Scientist: Which surface of the target, a DUF3617 family protein, does this 64-residue minibinder cover?

Target: MLAALLTLIAAQFDPGAPLTGQFDGTCLYPETLRERAEGDNLVTCNRVTVDDKGIVFASRSWGVRMRFSGTFEGDRMTVTSIAGRNGEQVEARGTCQIYYANEEVSTIACTAIAHGRAHLANFVVSRL

Starting binder: MDEFEKLFDFVENSSKEDLKKAYPKIKAKLGELKEKSKGSSYAEETNGLISSVYFFILKKLESQ

Colleague: It covers a face of strands and a neighbouring helix. The binder's third helix lies across the strands, while acidic residues on its first helix pair with target Arg36. All structures and outcomes here come from computation, not experiment.

Scientist: Each mutant faces the best binder so far, the incumbent. Do Ser37→Ala, Asn47→Phe, Ser51→Ala and Glu62→Ser together give stronger, weaker or unchanged binding?

Colleague: Stronger, by prediction, so this becomes the incumbent. Phe47 keeps asparagine's contacts with target Tyr99 and Thr107 and adds Tyr100 and Ser106. Ala51 still only grazes the strands, residue 37 has no steady contact either way, and Ser62 replaces a salt bridge to target Arg93 with a hydrogen bond. The pose shifts, bringing binder Ile50 against target Tyr99. Added nonpolar packing may help, but no edit is isolated.

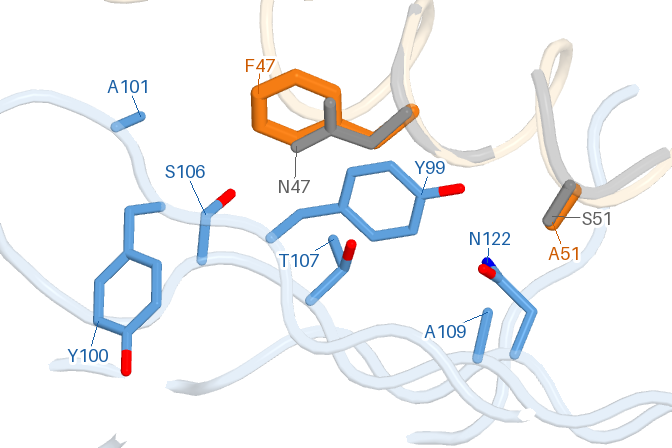
Asn47→Phe and Ser51→Ala near target Tyr99, Tyr100 and Thr107, with old side chains gray, new ones orange and target residues blue. The close-ups each come from a single predicted structure, whose polar contacts are dashed; the discussion ignores those that don't recur across predictions.

Scientist: Tighter or looser after Gly39→Ser?

Colleague: Looser, in the model. This loop glycine brushes target Ala101 and Asn102, whereas serine makes no lasting contact and the binder sits differently. The loop may need glycine's backbone freedom.

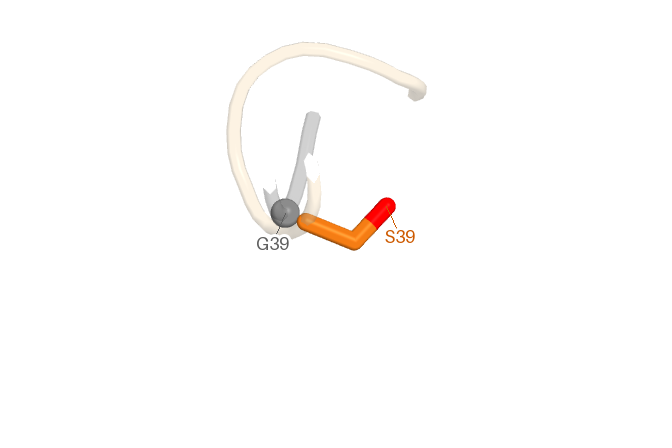
Gly39→Ser, with the old binder laid onto the new pose and no target residue close enough to draw.

Scientist: Is Ser62→Ile tolerated without loss of affinity?

Colleague: No, predicted affinity falls sharply. Near the third helix's end, serine hydrogen-bonds to target Arg93 and rests against Ile113. The mutant cannot be placed reliably, so a preference for something polar here is only an inference.

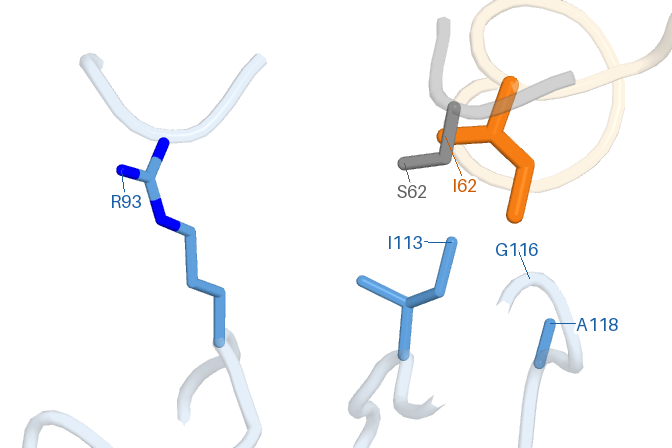
Ser62→Ile near target Arg93 and Ile113.

Scientist: True or false: combining Gly39→Ser, Phe47→Asn, Gly48→Ala and Ser62→Glu weakens binding.

Colleague: True, it is predicted to be far weaker, with no dependable pose. The mutant removes the ring lying against target Tyr99 and Tyr100 and repeats the unfavorable loop serine. Either could contribute, as could the edits beside target Pro30 and Arg93.

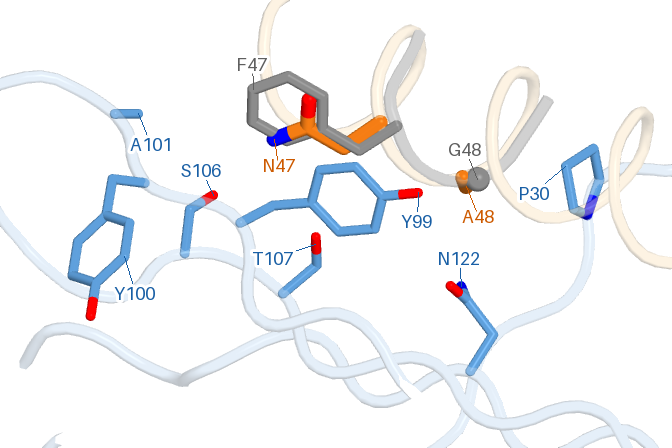
Phe47→Asn and Gly48→Ala near target Pro30, Tyr99 and Tyr100.

Scientist: Where does Tyr54→Lys belong: stronger, weaker or no change?

Colleague: Stronger, as modelled, and it is carried forward. On the third helix, tyrosine skims target Thr111, while lysine skims Gln97 and Tyr99. Elsewhere, binder Glu5 gains a salt bridge to target Arg36, and binder Lys38 a backbone-to-backbone hydrogen bond with target Asn102. The benefit may therefore be indirect. Binder Ser62 loses its bond to target Arg93, so that bond seems dispensable.

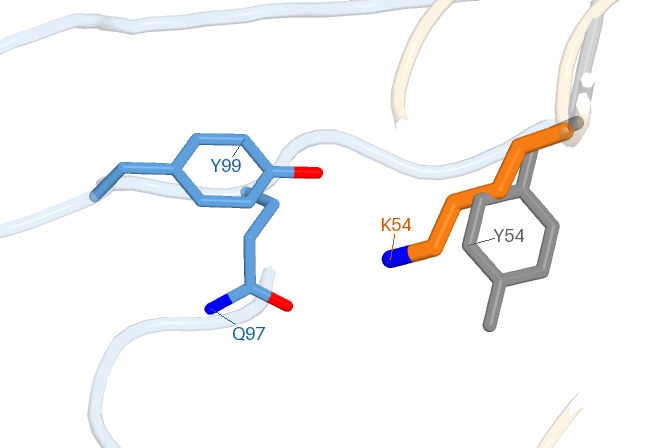
Tyr54→Lys near target Gln97 and Tyr99.

Scientist: Does Gly39→Tyr tighten or loosen binding?

Colleague: It is expected to loosen it greatly. Glycine lightly touches target Asn102, and with tyrosine no clear binding position emerges. Since serine also loses, this loop probably needs glycine's flexibility or tiny size.

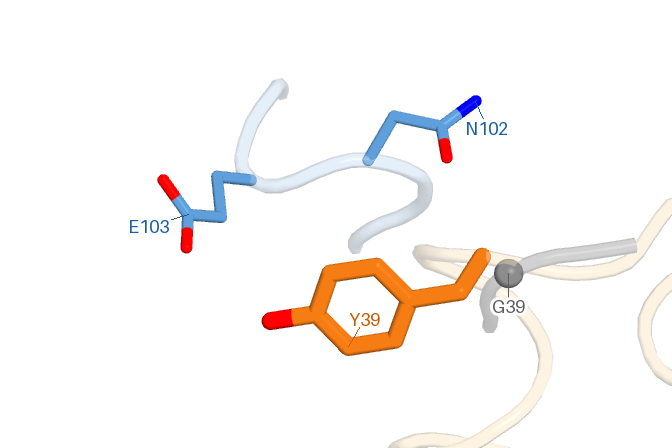
Gly39→Tyr laid onto the earlier pose, near target Asn102 and Glu103.

Scientist: Does affinity survive Glu44→Pro?

Colleague: Yes, predicted affinity even improves, giving a new incumbent. Glutamate contacts target Thr107 and Val124 and forms a salt bridge with Arg127; proline keeps only Val124. Those contacts don't explain the gain. Perhaps proline's rigid ring steadies the beginning of the third helix.

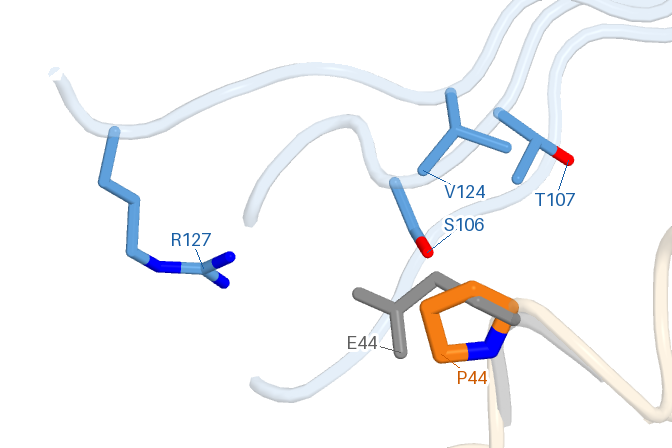
Glu44→Pro near target Thr107, Val124 and Arg127.

Scientist: True or false: Gly48→Arg makes a weaker binder.

Colleague: False; computed binding barely shifts, and the incumbent stays. Glycine grazes target Pro30 and Asn122, while arginine lies against Leu28 and Pro30. There seems to be room for a long side chain, but little reward.

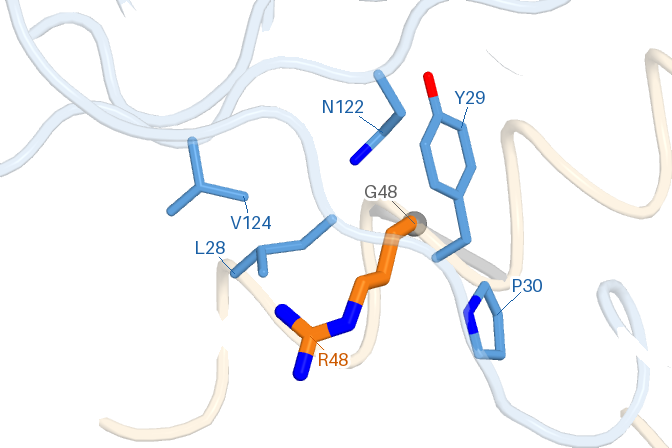
Gly48→Arg near target Leu28, Pro30 and Asn122.

Scientist: Sort Phe47→Tyr: stronger, weaker or unchanged?

Colleague: Much weaker, by prediction. Tyrosine still meets target Tyr99, Ser106 and Thr107, but trades packing against Tyr100 for a hydrogen bond to its backbone. Binder Lys38 loses its bond to target Asn102, and binder Ile50 leaves target Tyr99. Accommodating the hydroxyl may displace these neighbours, costing more than the new bond returns.

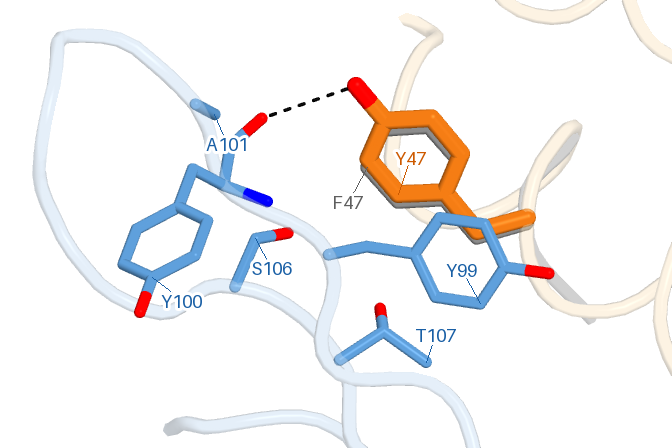
Phe47→Tyr near target Tyr99, Tyr100, Ser106 and Thr107.

Scientist: Tighter or looser with Lys38→Thr, Ala51→Tyr, Phe55→Leu and Lys59→Glu?

Colleague: Far looser in the prediction, with no trustworthy pose. In the incumbent, Phe55 spans target Asp40, Thr111, Ala118, His119 and Leu120, and binder Lys59 pairs with that same aspartate. Leucine may underfill the patch and glutamate may repel the aspartate, but the four edits cannot be separated.

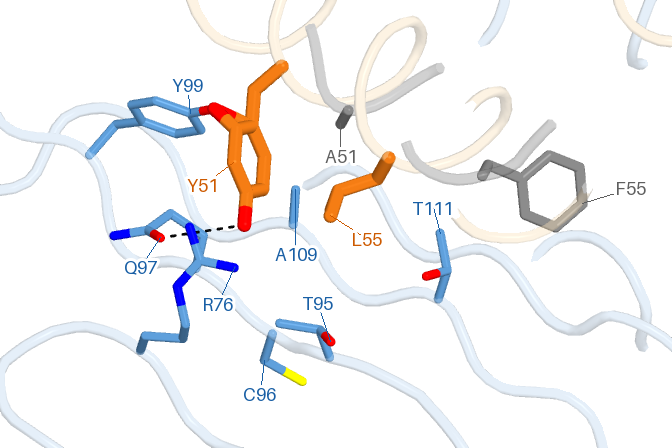
Phe55→Leu and Ala51→Tyr near target Tyr99, Ala109 and Thr111.

Scientist: Are Lys38→Ile, Phe47→Arg, Leu58→Glu and Lys59→Trp tolerated together?

Colleague: No, expected affinity drops steeply and the placement is uncertain. Charges replace two nonpolar side chains, Phe47 and Leu58, the latter normally against target Thr111, Ala112 and Ile113. Tryptophan also cannot keep the salt bridge to target Asp40. Any of these might contribute.

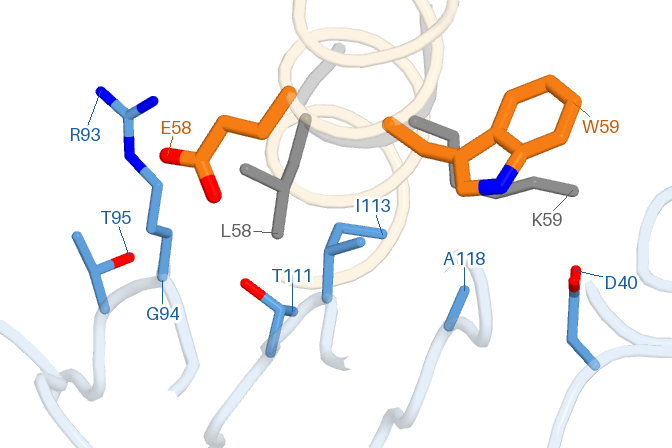
Lys59→Trp and Leu58→Glu laid onto the earlier pose, near target Asp40, Thr111 and Ile113.

Scientist: True or false: Gly48→Asp, Ala51→Trp and Phe55→Arg together weaken binding.

Colleague: True, severely so in the model, which finds no convincing pose. Tryptophan may crowd the spot where alanine just reaches target Tyr99 and Ala109, and arginine brings charge to the patch around target Leu120. The share of Asp48, beside target Pro30, is unknown.

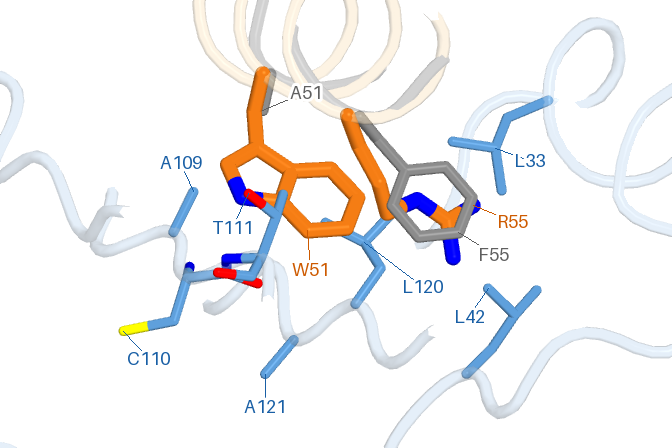
Phe55→Arg and Ala51→Trp laid onto the earlier pose, near target Leu33, Ala109 and Leu120.

Scientist: Stronger, weaker or no change for Asp9→Ala, Lys38→Ile and Ala51→Tyr?

Colleague: Far weaker, as computed. Tyr51 reaches much further than alanine, hydrogen-bonding to target Thr95 and Cys96 and packing across the strands. But Ala9 gives up the salt bridge to target Arg36, and Ile38 the backbone bond to target Asn102. Binder Pro44, Ile50 and Phe55 also lose target Val124, Tyr99 and His119, respectively. New local contacts may come at the expense of the wider fit.

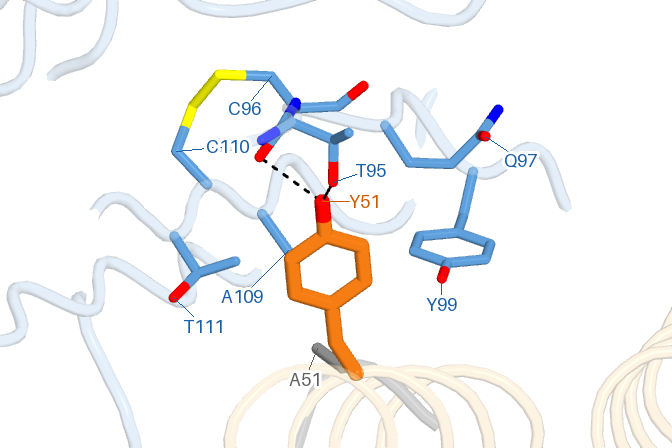
Ala51→Tyr near target Thr95, Cys96, Gln97 and Tyr99.

Scientist: Is binding tighter or looser after Ala22→Ser, Lys54→Phe, Phe56→Leu and Leu58→Lys?

Colleague: Predicted binding is much looser, without a reliable pose. Ala22 has no steady target contact and Lys54 only light ones, while Phe56 rests on target Leu33, Arg36 and Ala37. Putting charge where binder Leu58 meets target Ile113 is a plausible cause, though it isn't isolated.

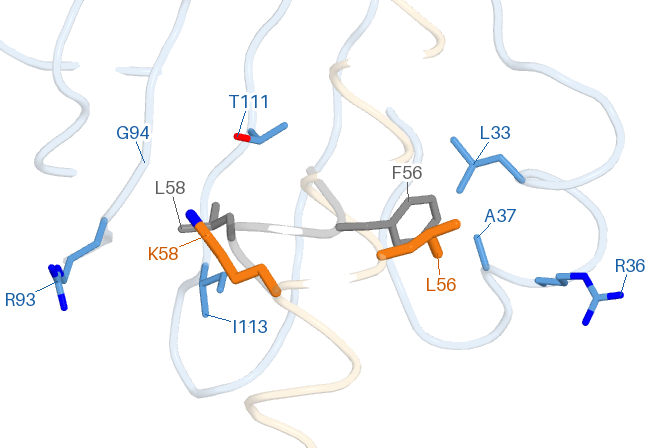
Phe56→Leu and Leu58→Lys near target Leu33, Arg36, Arg93 and Ile113.

Scientist: Can the binder take Lys38→Tyr without losing affinity?

Colleague: No, modelled affinity declines. At the second helix's end, tyrosine lies against target Tyr100 and Ala101 and bonds to the backbone of Glu103. The backbone bond to target Asn102 disappears, however, and binder Pro44 leaves target Val124. The ring may pull this end out of position.

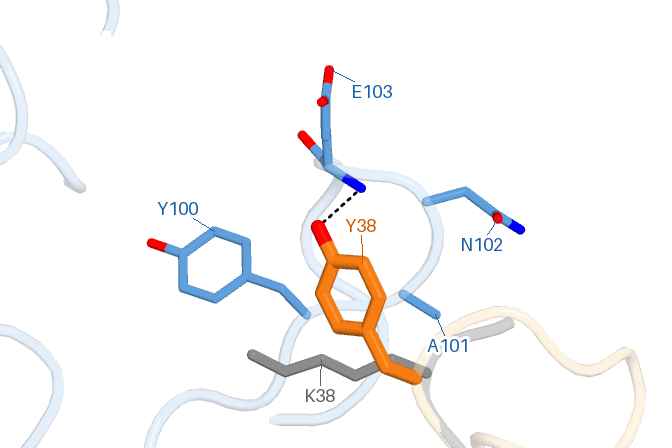
Lys38→Tyr near target Tyr100, Ala101, Asn102 and Glu103.

Scientist: True or false: Glu5→Gln, Phe47→Tyr and Phe55→Asn make a weaker binder.

Colleague: True, far weaker by prediction, with no settled pose. Tyr47 is already costly alone. Glutamine also removes a charge that pairs with target Arg36, and small, polar asparagine is unlikely to replace a ring against target Leu120.

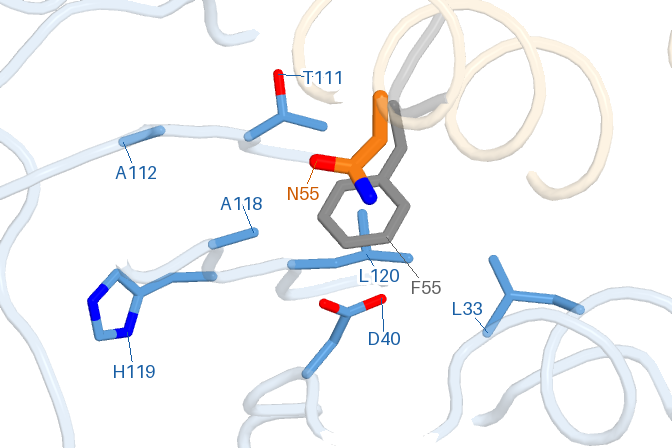
Phe55→Asn laid onto the earlier pose, near target Thr111, His119 and Leu120.

Scientist: Which bin for Leu58→Asp: stronger, weaker or unchanged?

Colleague: Much weaker in the model, which cannot place the mutant with confidence. Leucine covers target Thr111, Ala112 and Ile113. Aspartate is shorter and costly to strip of water, so this single edit suggests the patch needs nonpolar cover.

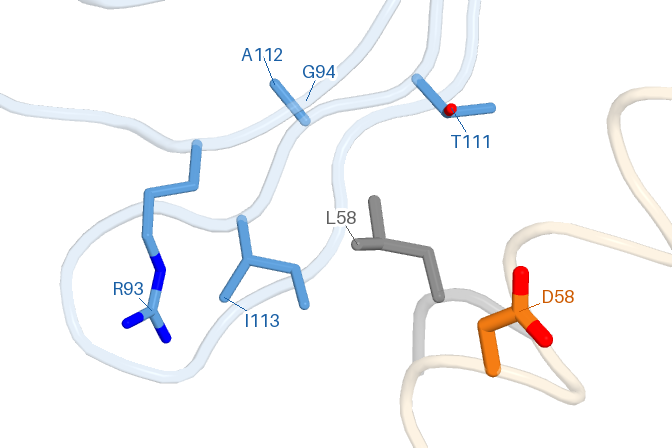
Leu58→Asp near target Thr111, Ala112 and Ile113.

Scientist: Tighter or looser after Phe47→Leu?

Colleague: Far looser, as predicted. Leucine keeps target Tyr99 and Thr107 but misses Tyr100 and Ser106. As with tyrosine, binder Lys38 and Ile50 lose their partners. Being nonpolar is apparently not enough; phenylalanine's reach and flat shape seem to matter.

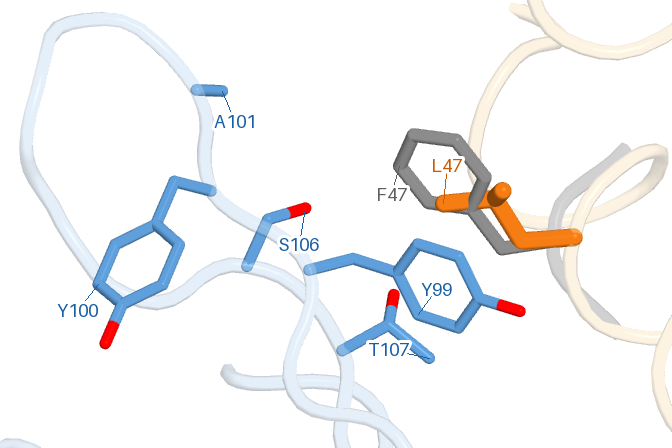
Phe47→Leu near target Tyr99, Tyr100, Ser106 and Thr107.

Scientist: Are Glu12→Asp, Leu49→Tyr and Phe56→Leu tolerated without loss of affinity?

Colleague: Yes, computed affinity even rises, and all three are kept. Asp12 preserves the salt bridge to target Arg36, and Tyr49 the contact with target Pro30. Leu56 holds target Leu33 and Arg36 but releases Ala37, while binder Lys59 gains a hydrogen bond to the backbone of target Arg36. Shorter side chains may let the helices settle together, though no single edit can be credited.

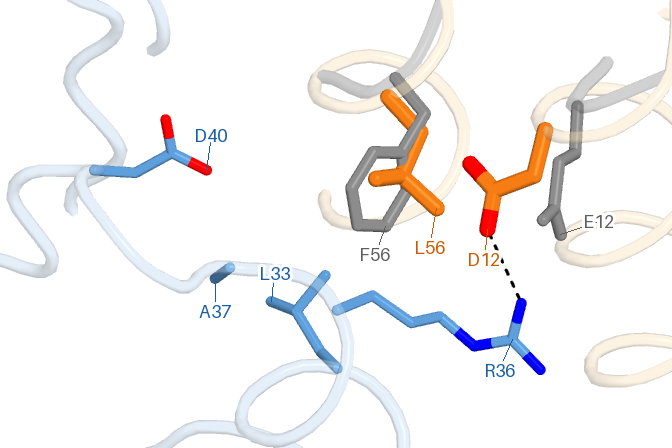
Phe56→Leu and Glu12→Asp near target Leu33, Arg36 and Ala37.

Scientist: Which design is best overall?

Colleague: That one, with a confidently modelled interface and far better predicted binding than the start. It carries Glu12→Asp, Ser37→Ala, Glu44→Pro, Asn47→Phe, Leu49→Tyr, Ser51→Ala, Tyr54→Lys, Phe56→Leu and Glu62→Ser.

Final binder: MDEFEKLFDFVDNSSKEDLKKAYPKIKAKLGELKEKAKGSSYAPETFGYIASVKFLILKKLSSQ

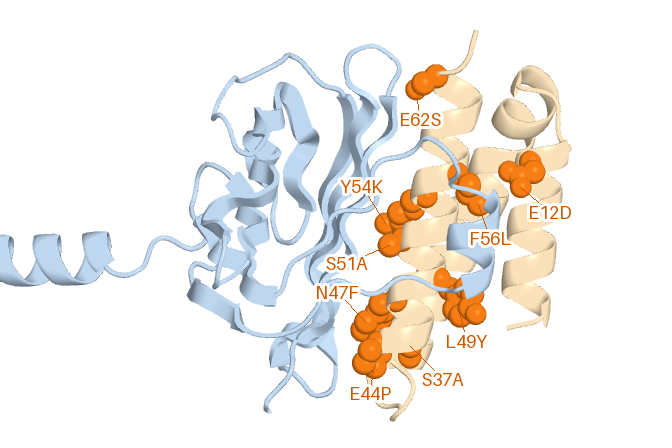
The whole final complex, with the target pale blue, the binder pale orange and side chains that differ from the start as orange spheres.

Scientist: So what does this target want from a binder?

Colleague: The predictions favor a third helix that lays nonpolar side chains on the strands: Phe47 against target Tyr99 and Tyr100, and binder Leu58 against target Ile113. Binder Phe55 over target Leu120 and a small residue at binder position 51 also look useful, though that evidence comes from combined edits. Around this core, the favored design offers acidic residues at 9 and 12 to target Arg36, and its Lys59 to target Asp40.

In the binder, the predictions also favor Gly39, Pro44, Lys54, and Lys38 with its backbone bond to target Asn102. They disfavor tyrosine or leucine at 47, charge at 58, isoleucine at 62, and new contacts gained by disturbing the surrounding fit.